# Fitting a helical minibinder to a polyketide cyclase

A lone histidine stood among the leucines, isoleucines and glutamates of this site on a polyketide cyclase from Planctomycetota. It lay on a strand beside a phenylalanine, with loops and helices completing the surface. The binder was a 68-residue helical miniprotein.

Target sequence: MSKQNLQVSVSIDRDPDDVIRFIADLRNRMKYLQSLKGVSNIQGDPGQVTKSWDWKWDLLGHEFSGTAKTIHYAPGRRYSFATEGGIKSQFTYNAEPDGTGTKLSVEVEAEIPEELAGIEGLDQLLAGVQEKGQQSMQKLKSLLESSS

Starting binder: STEEVVEDFSREADILLKAFKSGEISYEEAIKRLIAAVLDKATDEEILNKLKPLIKEFLEEIKEAKNQ

A model of the two together, with the target as the first chain:
Amino acid sequence: MSKQNLQVSVSIDRDPDDVIRFIADLRNRMKYLQSLKGVSNIQGDPGQVTKSWDWKWDLLGHEFSGTAKTIHYAPGRRYSFATEGGIKSQFTYNAEPDGTGTKLSVEVEAEIPEELAGIEGLDQLLAGVQEKGQQSMQKLKSLLESSS
Amino acid sequence: STEEVVEDFSREADILLKAFKSGEISYEEAIKRLIAAVLDKATDEEILNKLKPLIKEFLEEIKEAKNQ
């Protein structure tokens, strides 16, 4: 297996506590992640961060299915979860204060088969995933900045 | 099953190769779609090991077709 890393950053004119709370709430995720096609089997205690869920994701017409679990939740600072099924990955959202707002970074660490690591075209696929990630973070920014 | 996943991948790879040969999709698009199919189907080592020869065959065939 080969590790691939993607990173996206966005500035959001909202308090870091609000940003991380919004991201950690699974009910919001499909509002800004267009490739996320469904969530189900949601586990967790009421009023607490979601512990685990099942998901469906679209990439170039392929629907990936798998499971996810929350790894770490630090209000106002960090939210992280790991996925299995399709691609084994870890998502980490980091929030830093930026004046009265937030500098949000999203890091994705994914494990891909070694047989793909050297294939011509992988870089273009990853660039497309990066671009969609940037678009999703701009939508997240819009949702947070327009809500009250 | 594992066998069903491998057969589905083989069918998709054949479709992609035909689409490239007919000019319906570009070489780059065919490669991207094959990569996505591998990532979708290769959910464990057993399946991946069975896909390896199919991936190799596809890459050889599409490269040969590109050079014509």

The binder's helix 2 made most of the initial contacts, helped by helix 3, while Glu12 on helix 1 hydrogen-bonded to that histidine, the target's His62. A script chose the swaps, applying each set to the best design so far, called the parent sequence. Binding was never measured, and every structure and outcome here was computed.

## 1. I35L

The binder's Ile35, on helix 2, nestled among the target's Leu116, Ile119, Gly121, Leu122 and Leu125. The verdict on I35L was a predicted loss. The complex could no longer be placed with confidence, so Leu35's contacts were unknown. Since leucine is about as large and hydrophobic, isoleucine's branching probably mattered. Ile35 stayed.

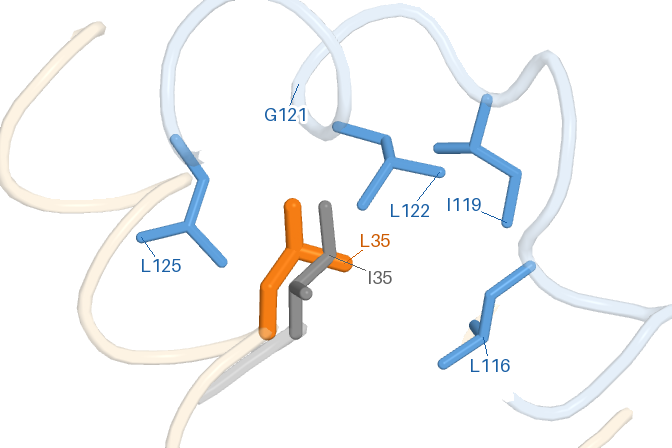
I35L, with the old side chain in gray, the new one in orange, and target residues Leu116, Ile119, Gly121, Leu122 and Leu125 in blue. These views use one predicted model apiece and draw its polar contacts as dashes; the description keeps to bonds found in a majority of the models.

## 2. A36L

Ala36, on the binder's helix 2, touched only the target's Leu60. When A36L went into the binder, predicted affinity rose. Leu36 reached the target's Leu59, His62, Phe64 and Leu125, probably filling hydrophobic space that alanine had left empty. The binder lost Glu12's hydrogen bond and Lys32's contact with target Gln124, but this design became the parent sequence.

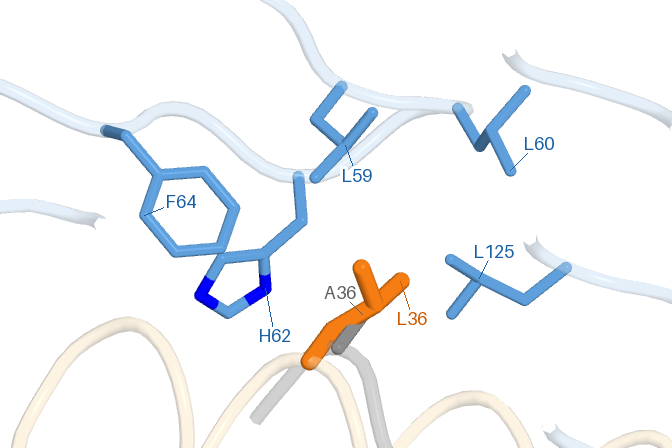
A36L with the target's Leu59, Leu60, His62, Phe64 and Leu125.

## 3. E60A

The binder's Glu60, on helix 3, had no lasting contact with the target. My read on E60A was probably no real difference in predicted affinity. Alanine made no steady contact either, which likely explained the result. The parent sequence stood.

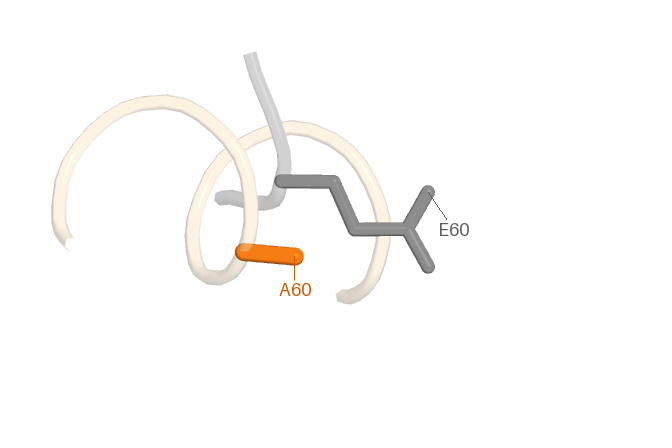
E60A, with no target residue near enough to draw.

## 4. K63R

Lys63, further along the binder's helix 3, also lacked a steady partner. K63R was expected to leave binding as it was. Arginine only grazed the target's Ile119, apparently too lightly to matter, and was not kept.

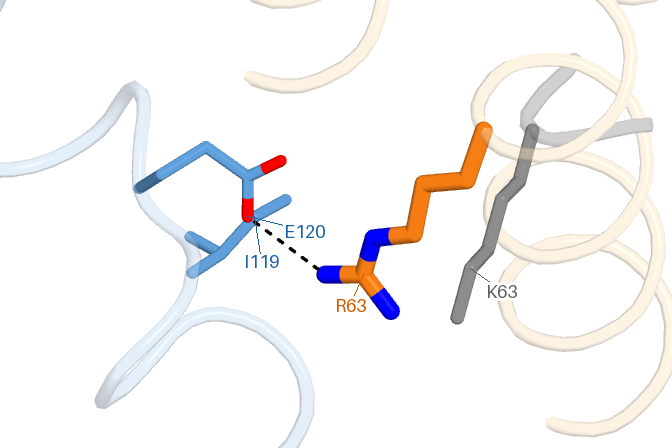
K63R with the target's Ile119 and Glu120.

## 5. I31M

The binder's Ile31, on helix 2, brushed the target's loop at Ile119 and Gly121. For I31M, the verdict was a predicted gain. Met31 settled against the target's Ile119 and Glu120, and the binder's Tyr27 now lay against Glu120 and hydrogen-bonded to it. The longer, more flexible methionine probably fitted the loop better. It was carried forward with Leu36.

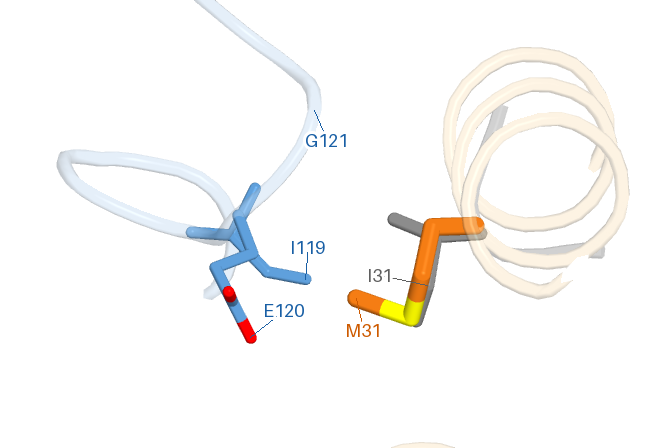
I31M with the target's Ile119, Glu120 and Gly121.

## 6. L36W+L39F+L48F+K52H

On the binder's helix 2, Leu36 touched the target's Leu59, His62, Phe64 and Leu125, and Leu39 touched its Phe64, Ile87, Ile112 and Leu116. On helix 3, Leu48 met target Pro113 and Lys52 formed a salt bridge with target Glu115. With L36W+L39F+L48F+K52H in the binder, predicted affinity fell sharply.

Trp36 held only His62 and Phe64, both phenylalanines found some new partners, and His52 traded the salt bridge for a hydrogen bond. The binder's Tyr27 and Met31 lost target Glu120. The added bulk may have pried the binder off that loop, though no swap was isolated. None was kept.

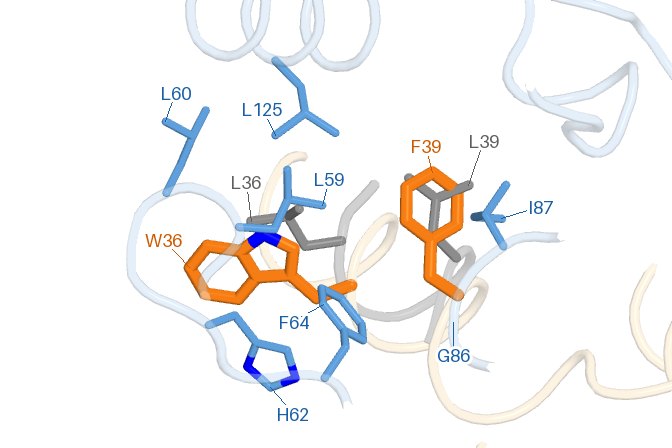
L36W and L39F with target residues including Leu59, His62, Phe64, Ile87 and Leu125.

## 7. Y27L+K32I+A42R+K52R

In the binder, Tyr27 held target Glu120, Lys32 skimmed target Leu60 and Leu125, the loop residue Ala42 skimmed target Pro113, and Lys52 paired with target Glu115. I read Y27L+K32I+A42R+K52R as a large loss in predicted affinity.

Leu27 touched Glu120 without a hydrogen bond. Ile32 met the target's Gly121 and Leu125, Arg42 bonded to the backbone of its Gly86, and Arg52 preserved the salt bridge. However, the binder's Leu36 lost target Leu125, and Leu39 lost target Ile112 and Leu116. Poorer central packing plausibly outweighed the additions, and the parent sequence stood.

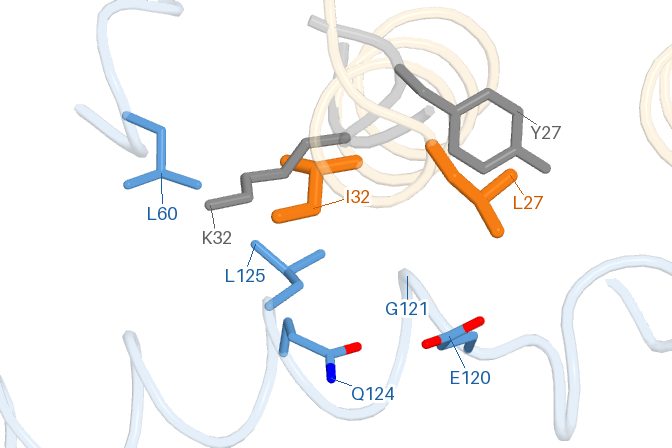
Y27L and K32I with the target's Leu60, Glu120, Gly121, Gln124 and Leu125.

## 8. D40Q

Asp40, on the binder's helix 2, rested against the target's His62 and Phe64. D40Q was expected to leave binding about the same. Glutamine retained both contacts and added a hydrogen bond to the backbone of target Glu63, which perhaps only replaced one to water. The swap was not adopted here.

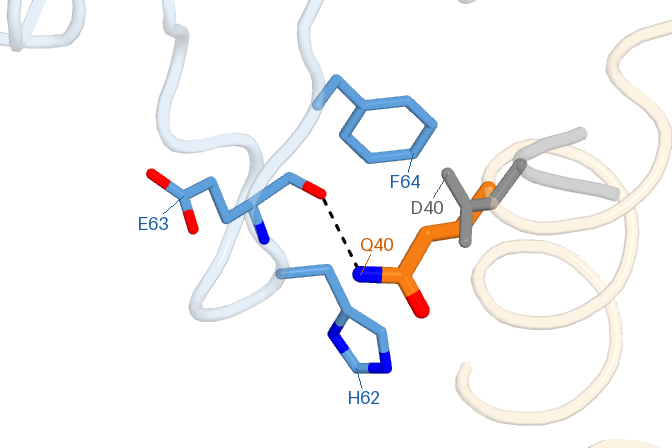
D40Q with the target's His62, Glu63 and Phe64.

## 9. V38F+K52Y

The binder's Val38, on helix 2, sat against the target's Pro113 and Leu116, while Lys52 paired with its Glu115. The verdict on V38F+K52Y was a large predicted loss. No reliable arrangement of the complex emerged. Crowding by the rings or removal of the positive charge could have been responsible, and both swaps were dropped.

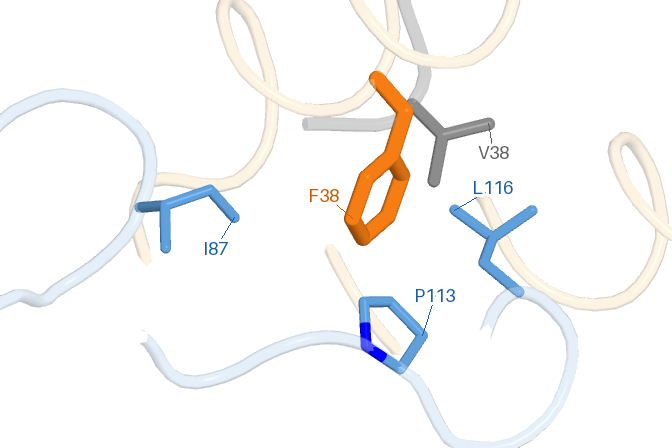
V38F with the target's Ile87, Pro113 and Leu116.

## 10. Y27R+M31K

The binder's Tyr27 and Met31 together covered the target's Ile119 and Glu120. When Y27R+M31K went in, predicted affinity fell. Arg27 found no steady partner and Lys31 touched only Ile119, so neither new charge paired with Glu120. That glutamate seemed better served by packing and a hydrogen bond, and the parent sequence remained.

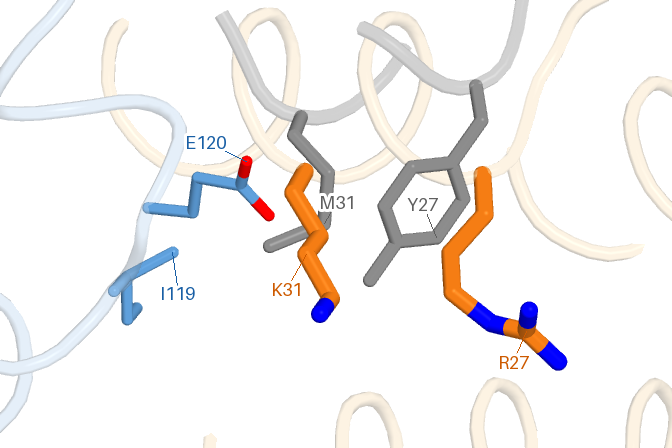
Y27R+M31K with the target's Ile119 and Glu120.

## 11. N49K

Asn49, on the binder's helix 3, made no persistent contact with the target. My read on N49K was probably no real change in computed affinity. Lysine likewise found no partner, presumably leaving its charge in solvent. The parent sequence was unchanged.

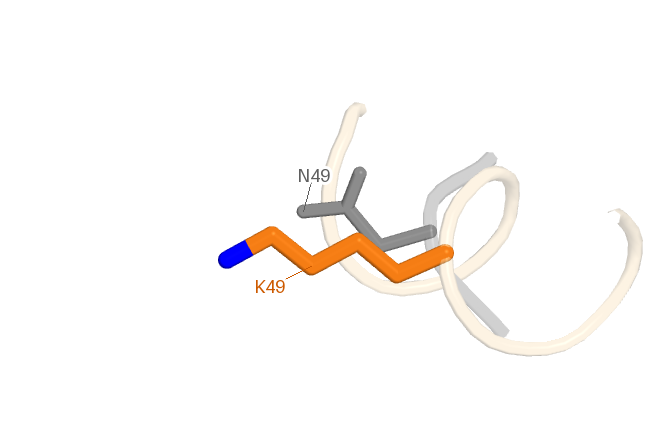
N49K, with no target residue close enough to show.

## 12. K32V+D40Q+N49K+E60A

The binder's Lys32 lightly touched the target's Leu60 and Leu125, Asp40 rested on its His62 and Phe64, and Asn49 and Glu60 had no steady partners. K32V+D40Q+N49K+E60A was expected to improve binding.

Val32 packed against the target's Gly121, Gln124 and Leu125, Gln40 bonded to its Glu63 backbone, and the binder's Glu12 recovered its bond to His62. The other three swaps had each been neutral alone, which hinted at valine's hydrophobic fit, but K32V was not tested alone and a joint effect remained possible. All four entered the parent sequence.

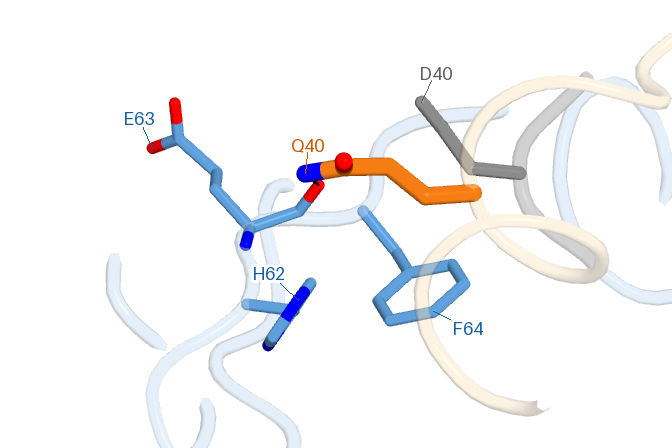
D40Q, one of this design's swaps, with the target's His62, Glu63 and Phe64.

## 13. Y27E

Tyr27, on the binder's helix 2, still lay against target Glu120 and hydrogen-bonded to it. The verdict on Y27E was a predicted loss. Glu27 gave up both interactions and put a negative charge close to Glu120, probably adding repulsion. Tyrosine stayed.

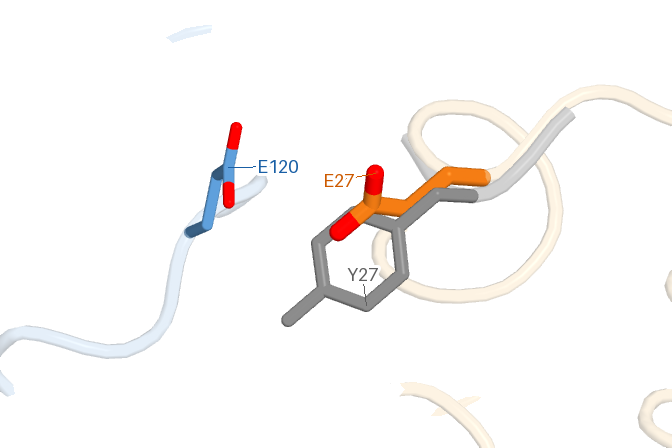
Y27E with the target's Glu120.

## 14. R33H+L59Q

Arg33, on the binder's helix 2, just reached target His62, and the binder's own Leu59, on helix 3, leaned on target Ile119. With R33H+L59Q in place, predicted affinity rose.

His33 packed against His62, and Gln59 kept the Ile119 contact. The binder's Leu36 picked up packing on target Phe64 and Leu48 on target Glu115, although Lys52 lost its salt bridge. A closer fit around the target's histidine may have helped, but the two swaps' effects could not be separated. Both were carried forward.

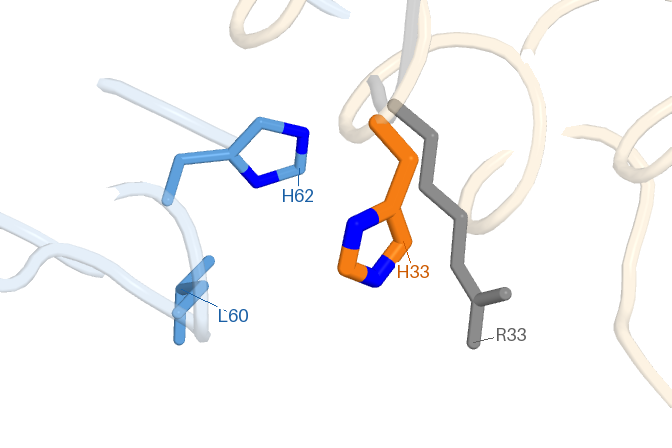
R33H with the target's Leu60 and His62.

## 15. K18E

Lys18, on the binder's helix 1, had no stable contact with the target. I read K18E as probably making no difference to predicted affinity. Glutamate had none either, suggesting that charge mattered little here. The swap was left out.

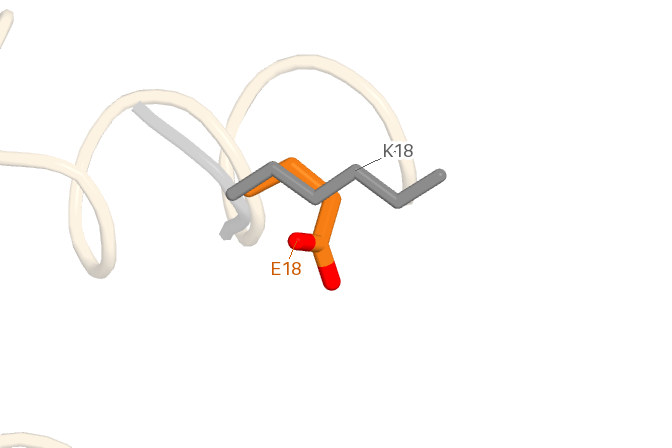
K18E, with no target residue within drawing distance.

## 16. E28T+M31I+L48M+K52H

On the binder's helix 2, Glu28 touched target Gln124 and Met31 touched target Ile119 and Glu120. On helix 3, Leu48 met target Pro113 and shared target Glu115 with Lys52. E28T+M31I+L48M+K52H was expected to weaken binding.

Thr28 and His52 retained their partners, but Ile31 lost Ile119 and Met48 lost Pro113. The binder's Val32 also came off target Gly121, and Ile35 off target Leu116 and Leu122. Undoing I31M plausibly contributed, given design 5, though it was not isolated here. The parent sequence stood.

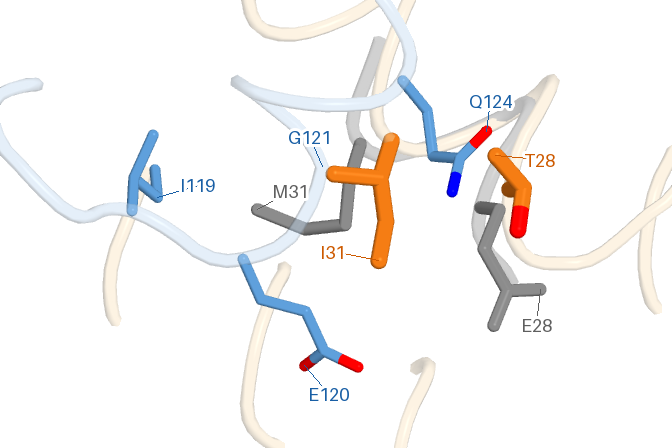
E28T and M31I with the target's Ile119, Glu120, Gly121 and Gln124.

## 17. E28S+I35W+L48T+K52Y

The binder's Ile35 occupied the target's hydrophobic patch between Leu116 and Leu125. Glu28 touched target Gln124, Leu48 touched target Pro113 and Glu115, and Lys52 also met Glu115. For E28S+I35W+L48T+K52Y, the verdict was a large predicted loss.

Trp35 kept isoleucine's partners and added the target's Ile112 and a hydrogen bond to its Glu120 backbone. Thr48 shifted to target Leu116, while Ser28 and Tyr52 scarcely reached their partners. The binder's Met31, Val32 and Leu39 lost target Ile119, Gly121 and Ile112, respectively. Tryptophan may have gained contacts at its neighbours' expense, but any of the swaps could have contributed. None was kept.

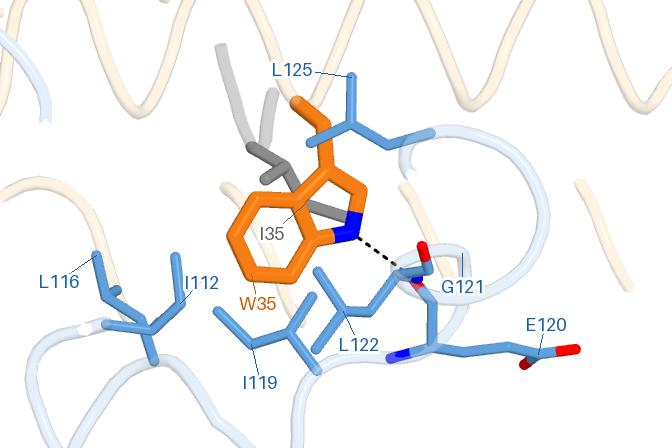
I35W with the target's Ile112, Leu116, Ile119, Glu120, Gly121, Leu122 and Leu125.

## The final binder and what the target favored

Design 14 was the best overall, with predicted binding far better than at the start. It carried I31M+K32V+R33H+A36L+D40Q+N49K+L59Q+E60A, and its interface was modelled with confidence.

Final binder: STEEVVEDFSREADILLKAFKSGEISYEEAMVHLILAVLQKATDEEILKKLKPLIKEFQAEIKEAKNQ

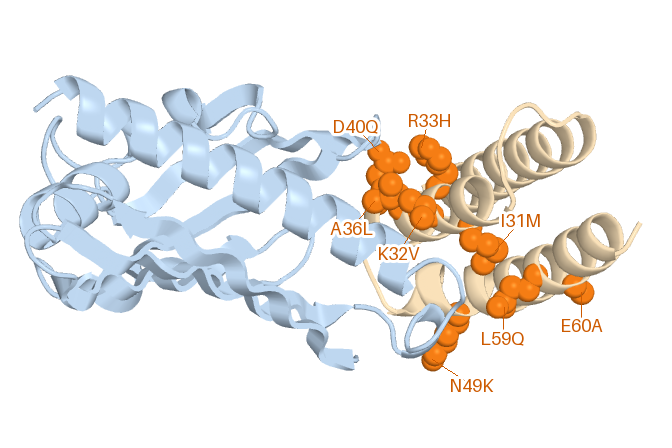
The whole final complex, with the target in pale blue, the binder in pale orange, and side chains that differ from the start as orange spheres.

The predictions favored a stripe of medium-sized aliphatic side chains along the binder's helix 2. Ile35 fitted the target's patch from Leu116 to Leu125, Leu36 spanned its His62, Phe64 and Leu125, and Leu39 met its Phe64, Ile87, Ile112 and Leu116, with Val32 and Val38 alongside. At the target's Ile119 and Glu120, they favored a flexible methionine at binder position 31 and a hydrogen-bonding tyrosine at 27.

At the rim, the favored binder placed polar Glu12, His33 and Gln40 around target His62, and Leu48 and Lys52 against target Glu115, though their individual value was less certain. Single swaps at binder positions 18, 49, 60 and 63 made little difference. The predictions argued against replacing Ile35, even with leucine, and against charged side chains facing target Glu120. They also disfavored every combination that put aromatic rings at binder positions 35, 36, 38 or 39, even when those rings made new contacts.